Side-chain replacements in a nanobody against a DUF6265 protein

The target is a DUF6265 domain-containing protein from Janthinobacterium agaricidamnosum, possibly a single domain of it: MTLLMTLASAALVFAASTSHAAVAAASETESVAKLSWLAGCWHAAGPAPRYEEKWTPASDGSISGTTLGMRDGKYQPFEFAQLRVTEPGQLAYVAKPNGAPPVVFNLLSGGKPNDFTFGNLDNDFPSRIVYHRDNANSLRVSIIGTLKGKFTTVQIPMTRGKCETK

The starting binder is a nanobody, numbered sequentially along its chain: EVQLQASGGGLVQAGGSLRLSCAASRSDVVVLLMGWYRQAPGKQRELVASIGRFGNTNYPDSVKGRFAISRDNAENTVYLQMNSLKPEDTAVYYCNTYVLFEGDFWGQGTQVTVSS

The site lies mostly on target strands, which present Tyr51, Arg71, Phe78, Glu79, Phe105, Ile143, Val154 and Ile156. Loops add Lys96, Asp124, Phe125, Pro126 and Lys148. The binder meets them with all three CDRs and some framework. All structures and binding effects here are predicted by computation, and none is measured. Each variant is compared with the parent sequence, meaning the best design up to that point.

Variant 1. The replacement p.Gly55Trp changes a CDR2 glycine that only grazes target Lys96. It is predicted to compromise affinity severely. No reliable pose emerges, so there are no new contacts to read. The loop may need glycine's flexibility or lack room for an indole.

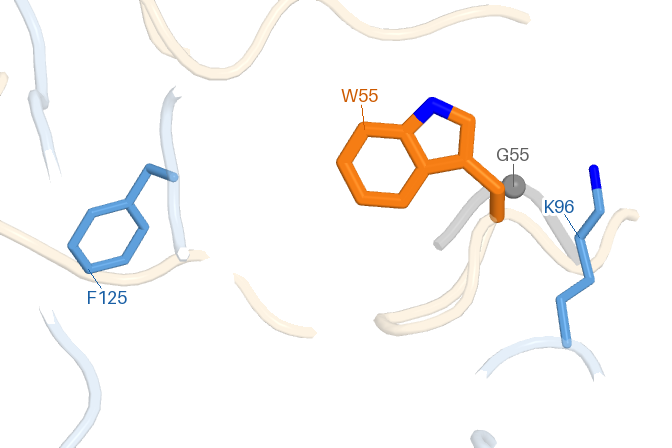
The replacement p.Gly55Trp, laid onto the parent's pose near target Lys96 and Phe125, with the old side chain gray, the new one orange and target residues blue. Throughout, dashed lines are the polar contacts of just the one model drawn; the description keeps to bonds found in a majority of the models.

Variant 2. In CDR2, p.Arg53Leu removes an arginine that forms a salt bridge and a backbone hydrogen bond with target Glu79. The computed effect is favorable for binding, and this becomes the parent sequence. Leu53 keeps the backbone bond and settles against target Phe125 and Pro126, while binder Phe54 gains a backbone bond to Glu79. Covering that nonpolar patch seems to be worth more than the charge pair.

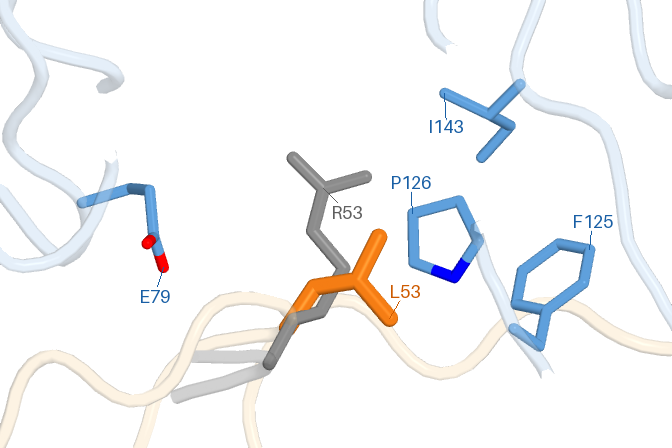
The replacement p.Arg53Leu with target Glu79, Phe125, Pro126 and Ile143.

Variant 3. The replacement p.Glu102Ile alters a CDR3 residue that brushes target Ala48 and Pro49. In the model it probably makes no difference to binding, and it is not kept. Although some contacts shift elsewhere, isoleucine stays as peripheral as glutamate.

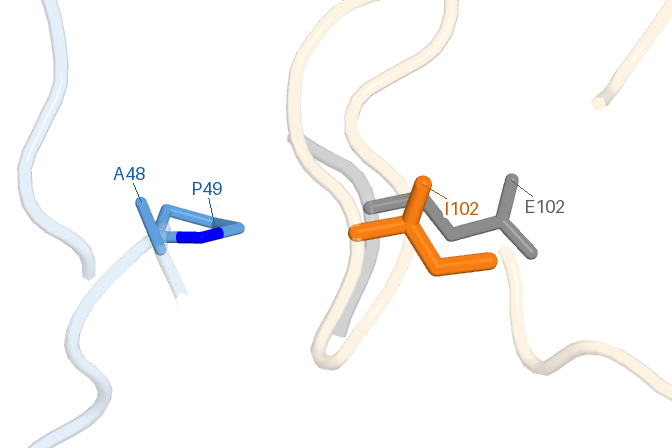
The replacement p.Glu102Ile with target Ala48 and Pro49.

Variant 4. With p.Asp104Gln, CDR3 gives up the carboxylate that pairs with target Arg71. The replacement is predicted to spare affinity, and the parent stands. Gln104 finds no stable partner, and binder Asn96 also loses its hydrogen bond to Arg71. The contacts do not explain why these losses cost so little.

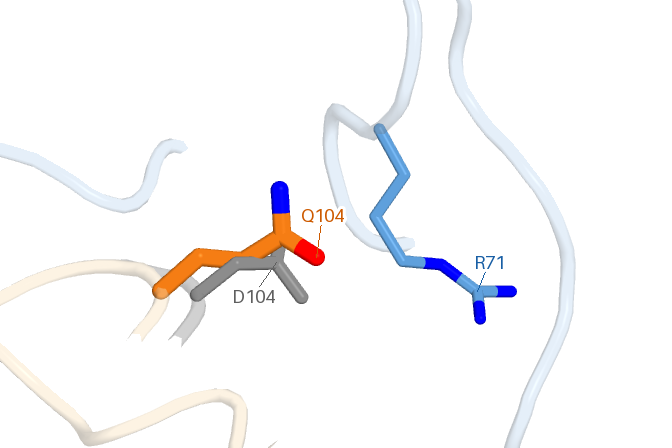
The replacement p.Asp104Gln with target Arg71.

Variant 5. Here p.Leu53Tyr and p.Gly55Trp come together in CDR2. Leu53 rests on target Phe125 and Pro126, and Gly55 lies at the edge of Glu79 and Lys96. The modelled effect is unfavorable for binding, so both are dropped. Tyr53 keeps leucine's contacts and adds target Ile143, while Trp55 reaches Val103. Tryptophan is the suspect, given variant 1, but this pair cannot separate the two effects.

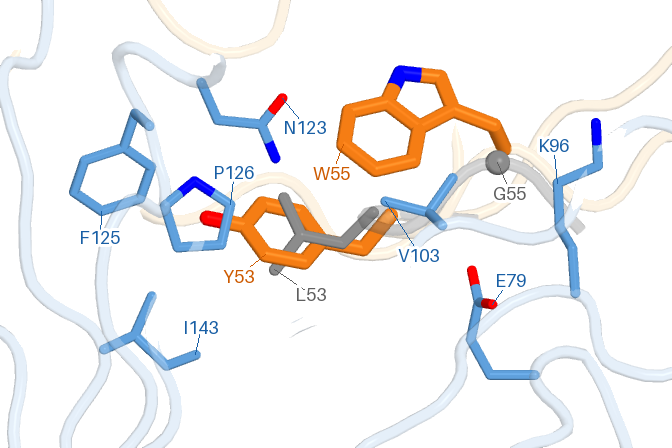
The replacements p.Leu53Tyr and p.Gly55Trp among target Glu79, Lys96, Val103, Phe125, Pro126 and Ile143.

Variant 6. This variant combines p.Val30Ile in CDR1 with p.Asn56Tyr in CDR2. Val30 touches target Phe125 and Val154, and Asn56 hydrogen-bonds to Glu79 and leans on Lys96. Predicted binding is probably unchanged, and neither is retained. Ile30 keeps valine's partners, while Tyr56 moves to target Phe78, Phe80, Pro97 and Asn98. Binder Thr57 gains hydrogen bonds to Asn98, but binder Leu32 loses Tyr51 and Tyr98 loses Phe78. The gains and losses may cancel.

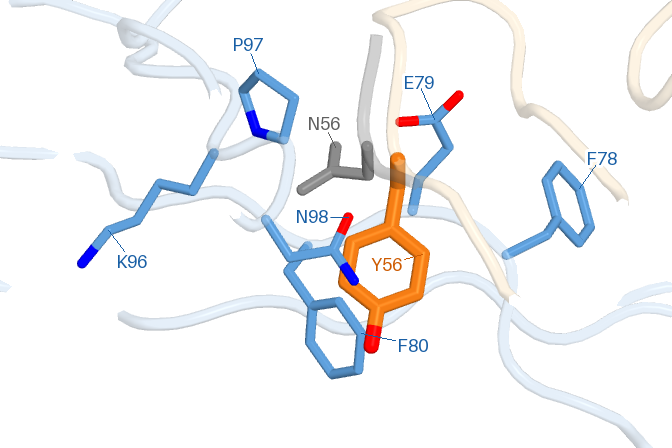
The replacement p.Asn56Tyr with target Phe78, Glu79, Phe80, Lys96, Pro97 and Asn98.

Variant 7. The replacement p.Glu102Ala trims the CDR3 glutamate lying loosely beside target Ala48 and Pro49. It is expected to spare affinity, and the parent stays. Alanine makes no lasting contact. Together with variant 3, this suggests that the side chain contributes little.

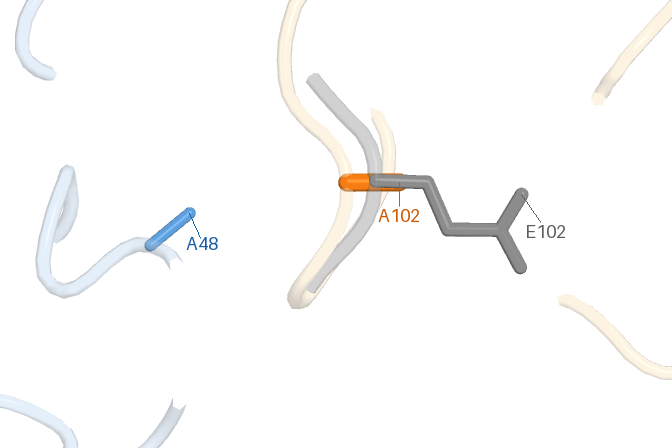
The replacement p.Glu102Ala with target Ala48.

Variant 8. In CDR3, p.Leu100Lys changes a leucine that lies against target Ile156. The predicted effect is favorable for binding, and the lysine is carried forward. Lys100 retains Ile156, and both packs against and hydrogen-bonds to target Tyr51. Binder Phe101 gains target Ala44, although two backbone-mediated bonds disappear elsewhere. Lysine plausibly suits this spot because its hydrocarbon stem preserves packing while its amine reaches a polar partner.

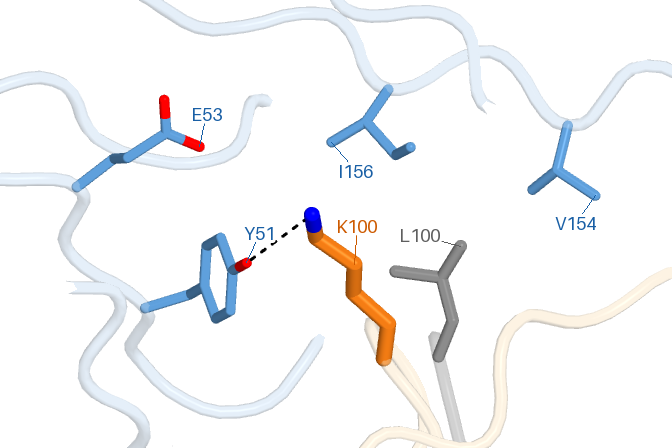
The replacement p.Leu100Lys with target Tyr51, Glu53, Val154 and Ile156.

Variant 9. The replacements are p.Gly52Lys in CDR2 and p.Phe101Asn in CDR3. Gly52 scarcely meets target Glu79, whereas Phe101 sits on Ala44 and Ile156. By prediction the pair probably improves binding, and both enter the parent sequence. Lys52 lies against target Phe78, and Asn101 only skims the surface. Binder Tyr98 gains packing on Met70, and framework Asn73 loses its bond to the Phe125 backbone. The added cover on Phe78 may help, but neither replacement can be credited alone.

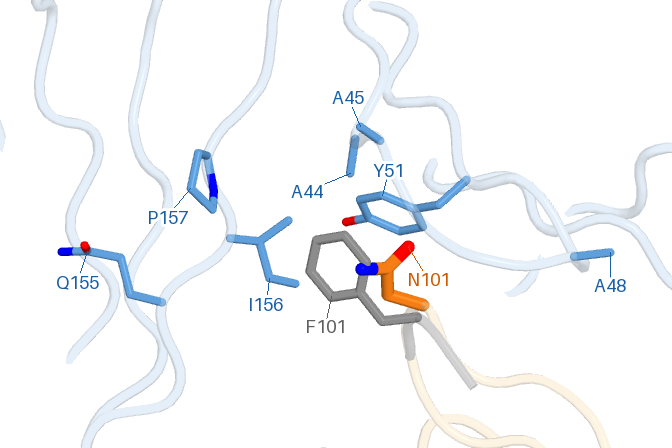
The replacement p.Phe101Asn near target Ala44, Ala45, Tyr51 and Ile156.

Variant 10. The replacement p.Leu32Tyr enlarges a CDR1 residue resting on target Phe78. It is computed to compromise affinity and is discarded. Tyr32 keeps Phe78 and adds Glu79, and binder Phe54 gains a backbone bond to Lys96. These extra contacts do not account for the decline, though the ring may crowd the site.

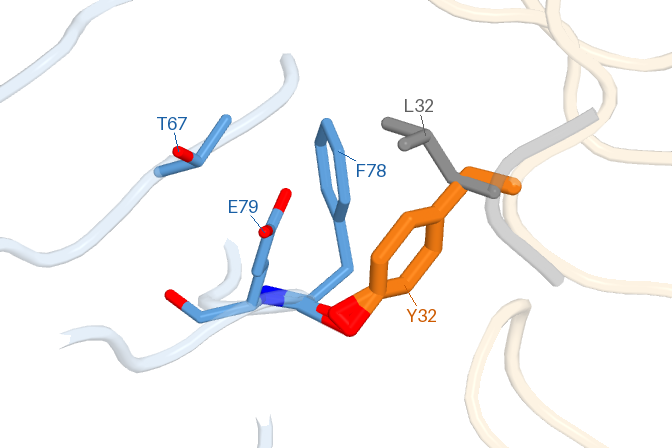
The replacement p.Leu32Tyr with target Thr67, Phe78 and Glu79.

Variant 11. With p.Asp104Leu, a nonpolar side chain takes over from the CDR3 aspartate that contacts and ion-pairs with target Arg71. The predicted effect is strongly unfavorable for binding, and the parent stands. The model yields no dependable pose. Since glutamine was tolerated, albeit in an earlier parent, polarity may matter here more than charge.

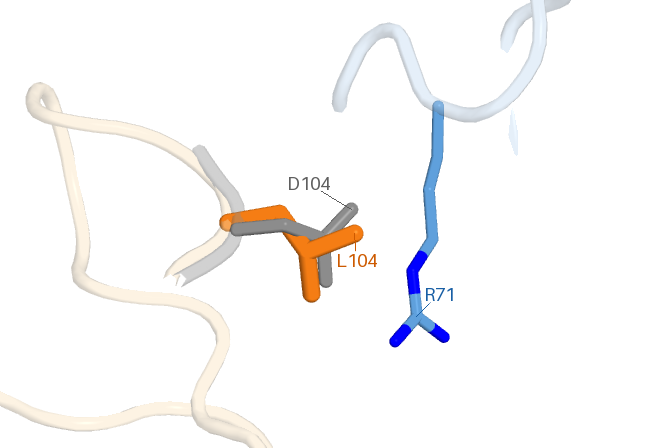
The replacement p.Asp104Leu, laid onto the parent's pose beside target Arg71.

Variant 12. In CDR2, p.Phe54Arg exchanges a ring nestled among target Glu79, Ala95, Val103, Phe105 and Pro126. According to the model, it probably impairs binding greatly, and it is rejected. The complex cannot be placed with confidence. A charged guanidinium is likely a poor substitute in this mostly nonpolar pocket.

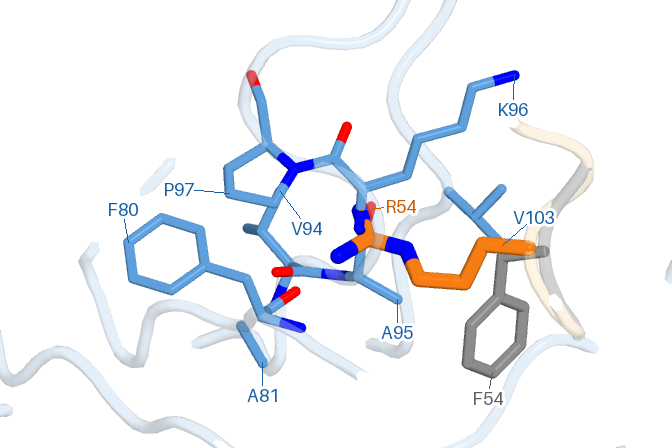
The replacement p.Phe54Arg, laid onto the parent's pose near target Ala95, Lys96, Pro97 and Val103.

Variant 13. The replacement p.Asn96Lys changes a CDR3 asparagine that hydrogen-bonds to target Arg71. It is predicted to compromise affinity heavily and is not kept. Lys96 of the binder finds no steady partner, and the pose moves. Binder Leu32, Leu53 and Tyr98 lose their packing on Phe78, Pro126 and Gly69, respectively. A longer, positive side chain probably clashes with or repels Arg71.

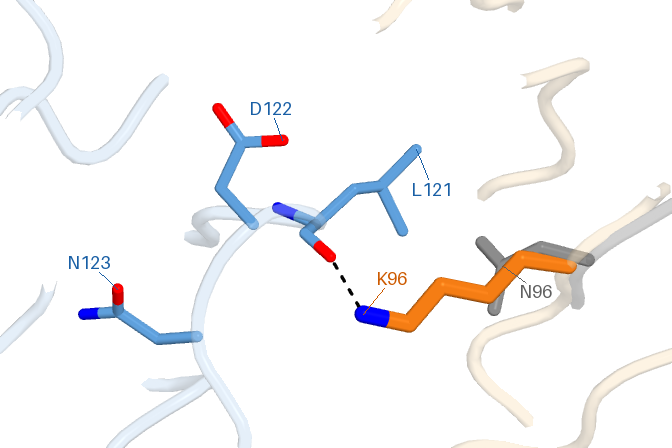
The replacement p.Asn96Lys, with the parent binder laid onto the new pose and target Leu121, Asp122 and Asn123 drawn.

Variant 14. In CDR3, p.Asn101Ile alters a residue in light contact with target Ala44, Ala45, Tyr51 and Ile156. The computed effect is neutral for binding, so asparagine stays. Ile101 packs against Tyr51 and Ile156, and binder Glu75 gains a backbone bond to Lys148. Nonpolar contact at position 101 apparently adds little.

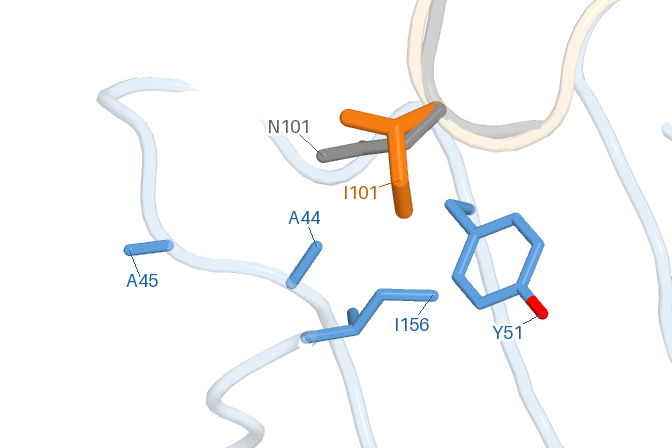
The replacement p.Asn101Ile with target Ala44, Ala45, Tyr51 and Ile156.

Variant 15. The replacement p.Val30Phe enlarges the CDR1 valine seated against target Phe125, Ile143 and Val154. It probably impairs predicted binding severely, and valine is retained. No trustworthy pose results. The space seems to accept isoleucine, as in variant 6, but not a phenyl ring.

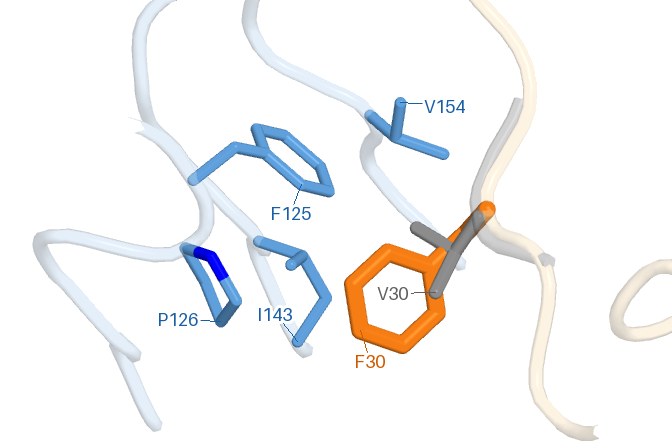
The replacement p.Val30Phe, laid onto the parent's pose among target Phe125, Pro126, Ile143 and Val154.

Variant 16. In CDR1, p.Leu33Tyr changes another leucine that touches target Phe78. It is predicted to spare affinity and is not adopted. Tyr33 keeps Phe78 and reaches Arg71, while binder Lys100 gains a salt bridge to target Glu53. There appears to be room for the ring, but the contacts do not explain the lack of benefit.

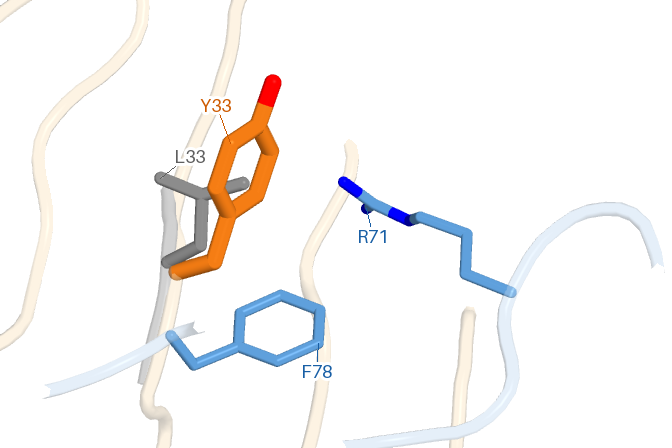
The replacement p.Leu33Tyr with target Arg71 and Phe78.

The best design is variant 9, which carries p.Gly52Lys, p.Arg53Leu, p.Leu100Lys and p.Phe101Asn. It is predicted to bind far better than the starting nanobody, with a confidently modelled interface.

Its sequence is: EVQLQASGGGLVQAGGSLRLSCAASRSDVVVLLMGWYRQAPGKQRELVASIKLFGNTNYPDSVKGRFAISRDNAENTVYLQMNSLKPEDTAVYYCNTYVKNEGDFWGQGTQVTVSS

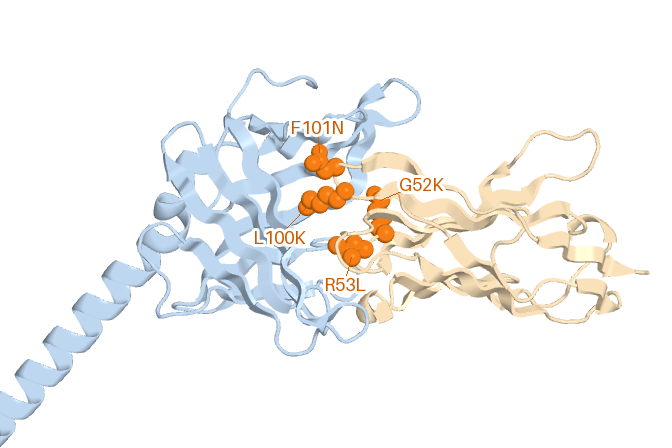
The whole final complex, with the target pale blue, the binder pale orange and side chains that differ from the start as orange spheres.

For this target, the predictions favor closely fitted nonpolar side chains with a few polar partners around them. Binder Phe54 fills the pocket by target Ala95, Val103 and Phe105, Leu53 covers Pro126, and a small branched residue at position 30 fits against Phe125, Ile143 and Val154. Target Phe78 is covered by binder Leu32, Leu33, Lys52 and Tyr98, the last of which also spans Gly69 to Arg71. Beside Arg71, the models prefer asparagine at binder position 96 and a polar residue at 104, and beside Tyr51 and Ile156 they prefer lysine at 100. Binder positions 33, 101 and 102 tolerate the alternatives tried. The predictions disfavor tryptophan at 55, phenylalanine at 30, tyrosine at 32, positive charge at 54 or 96, and leucine at 104.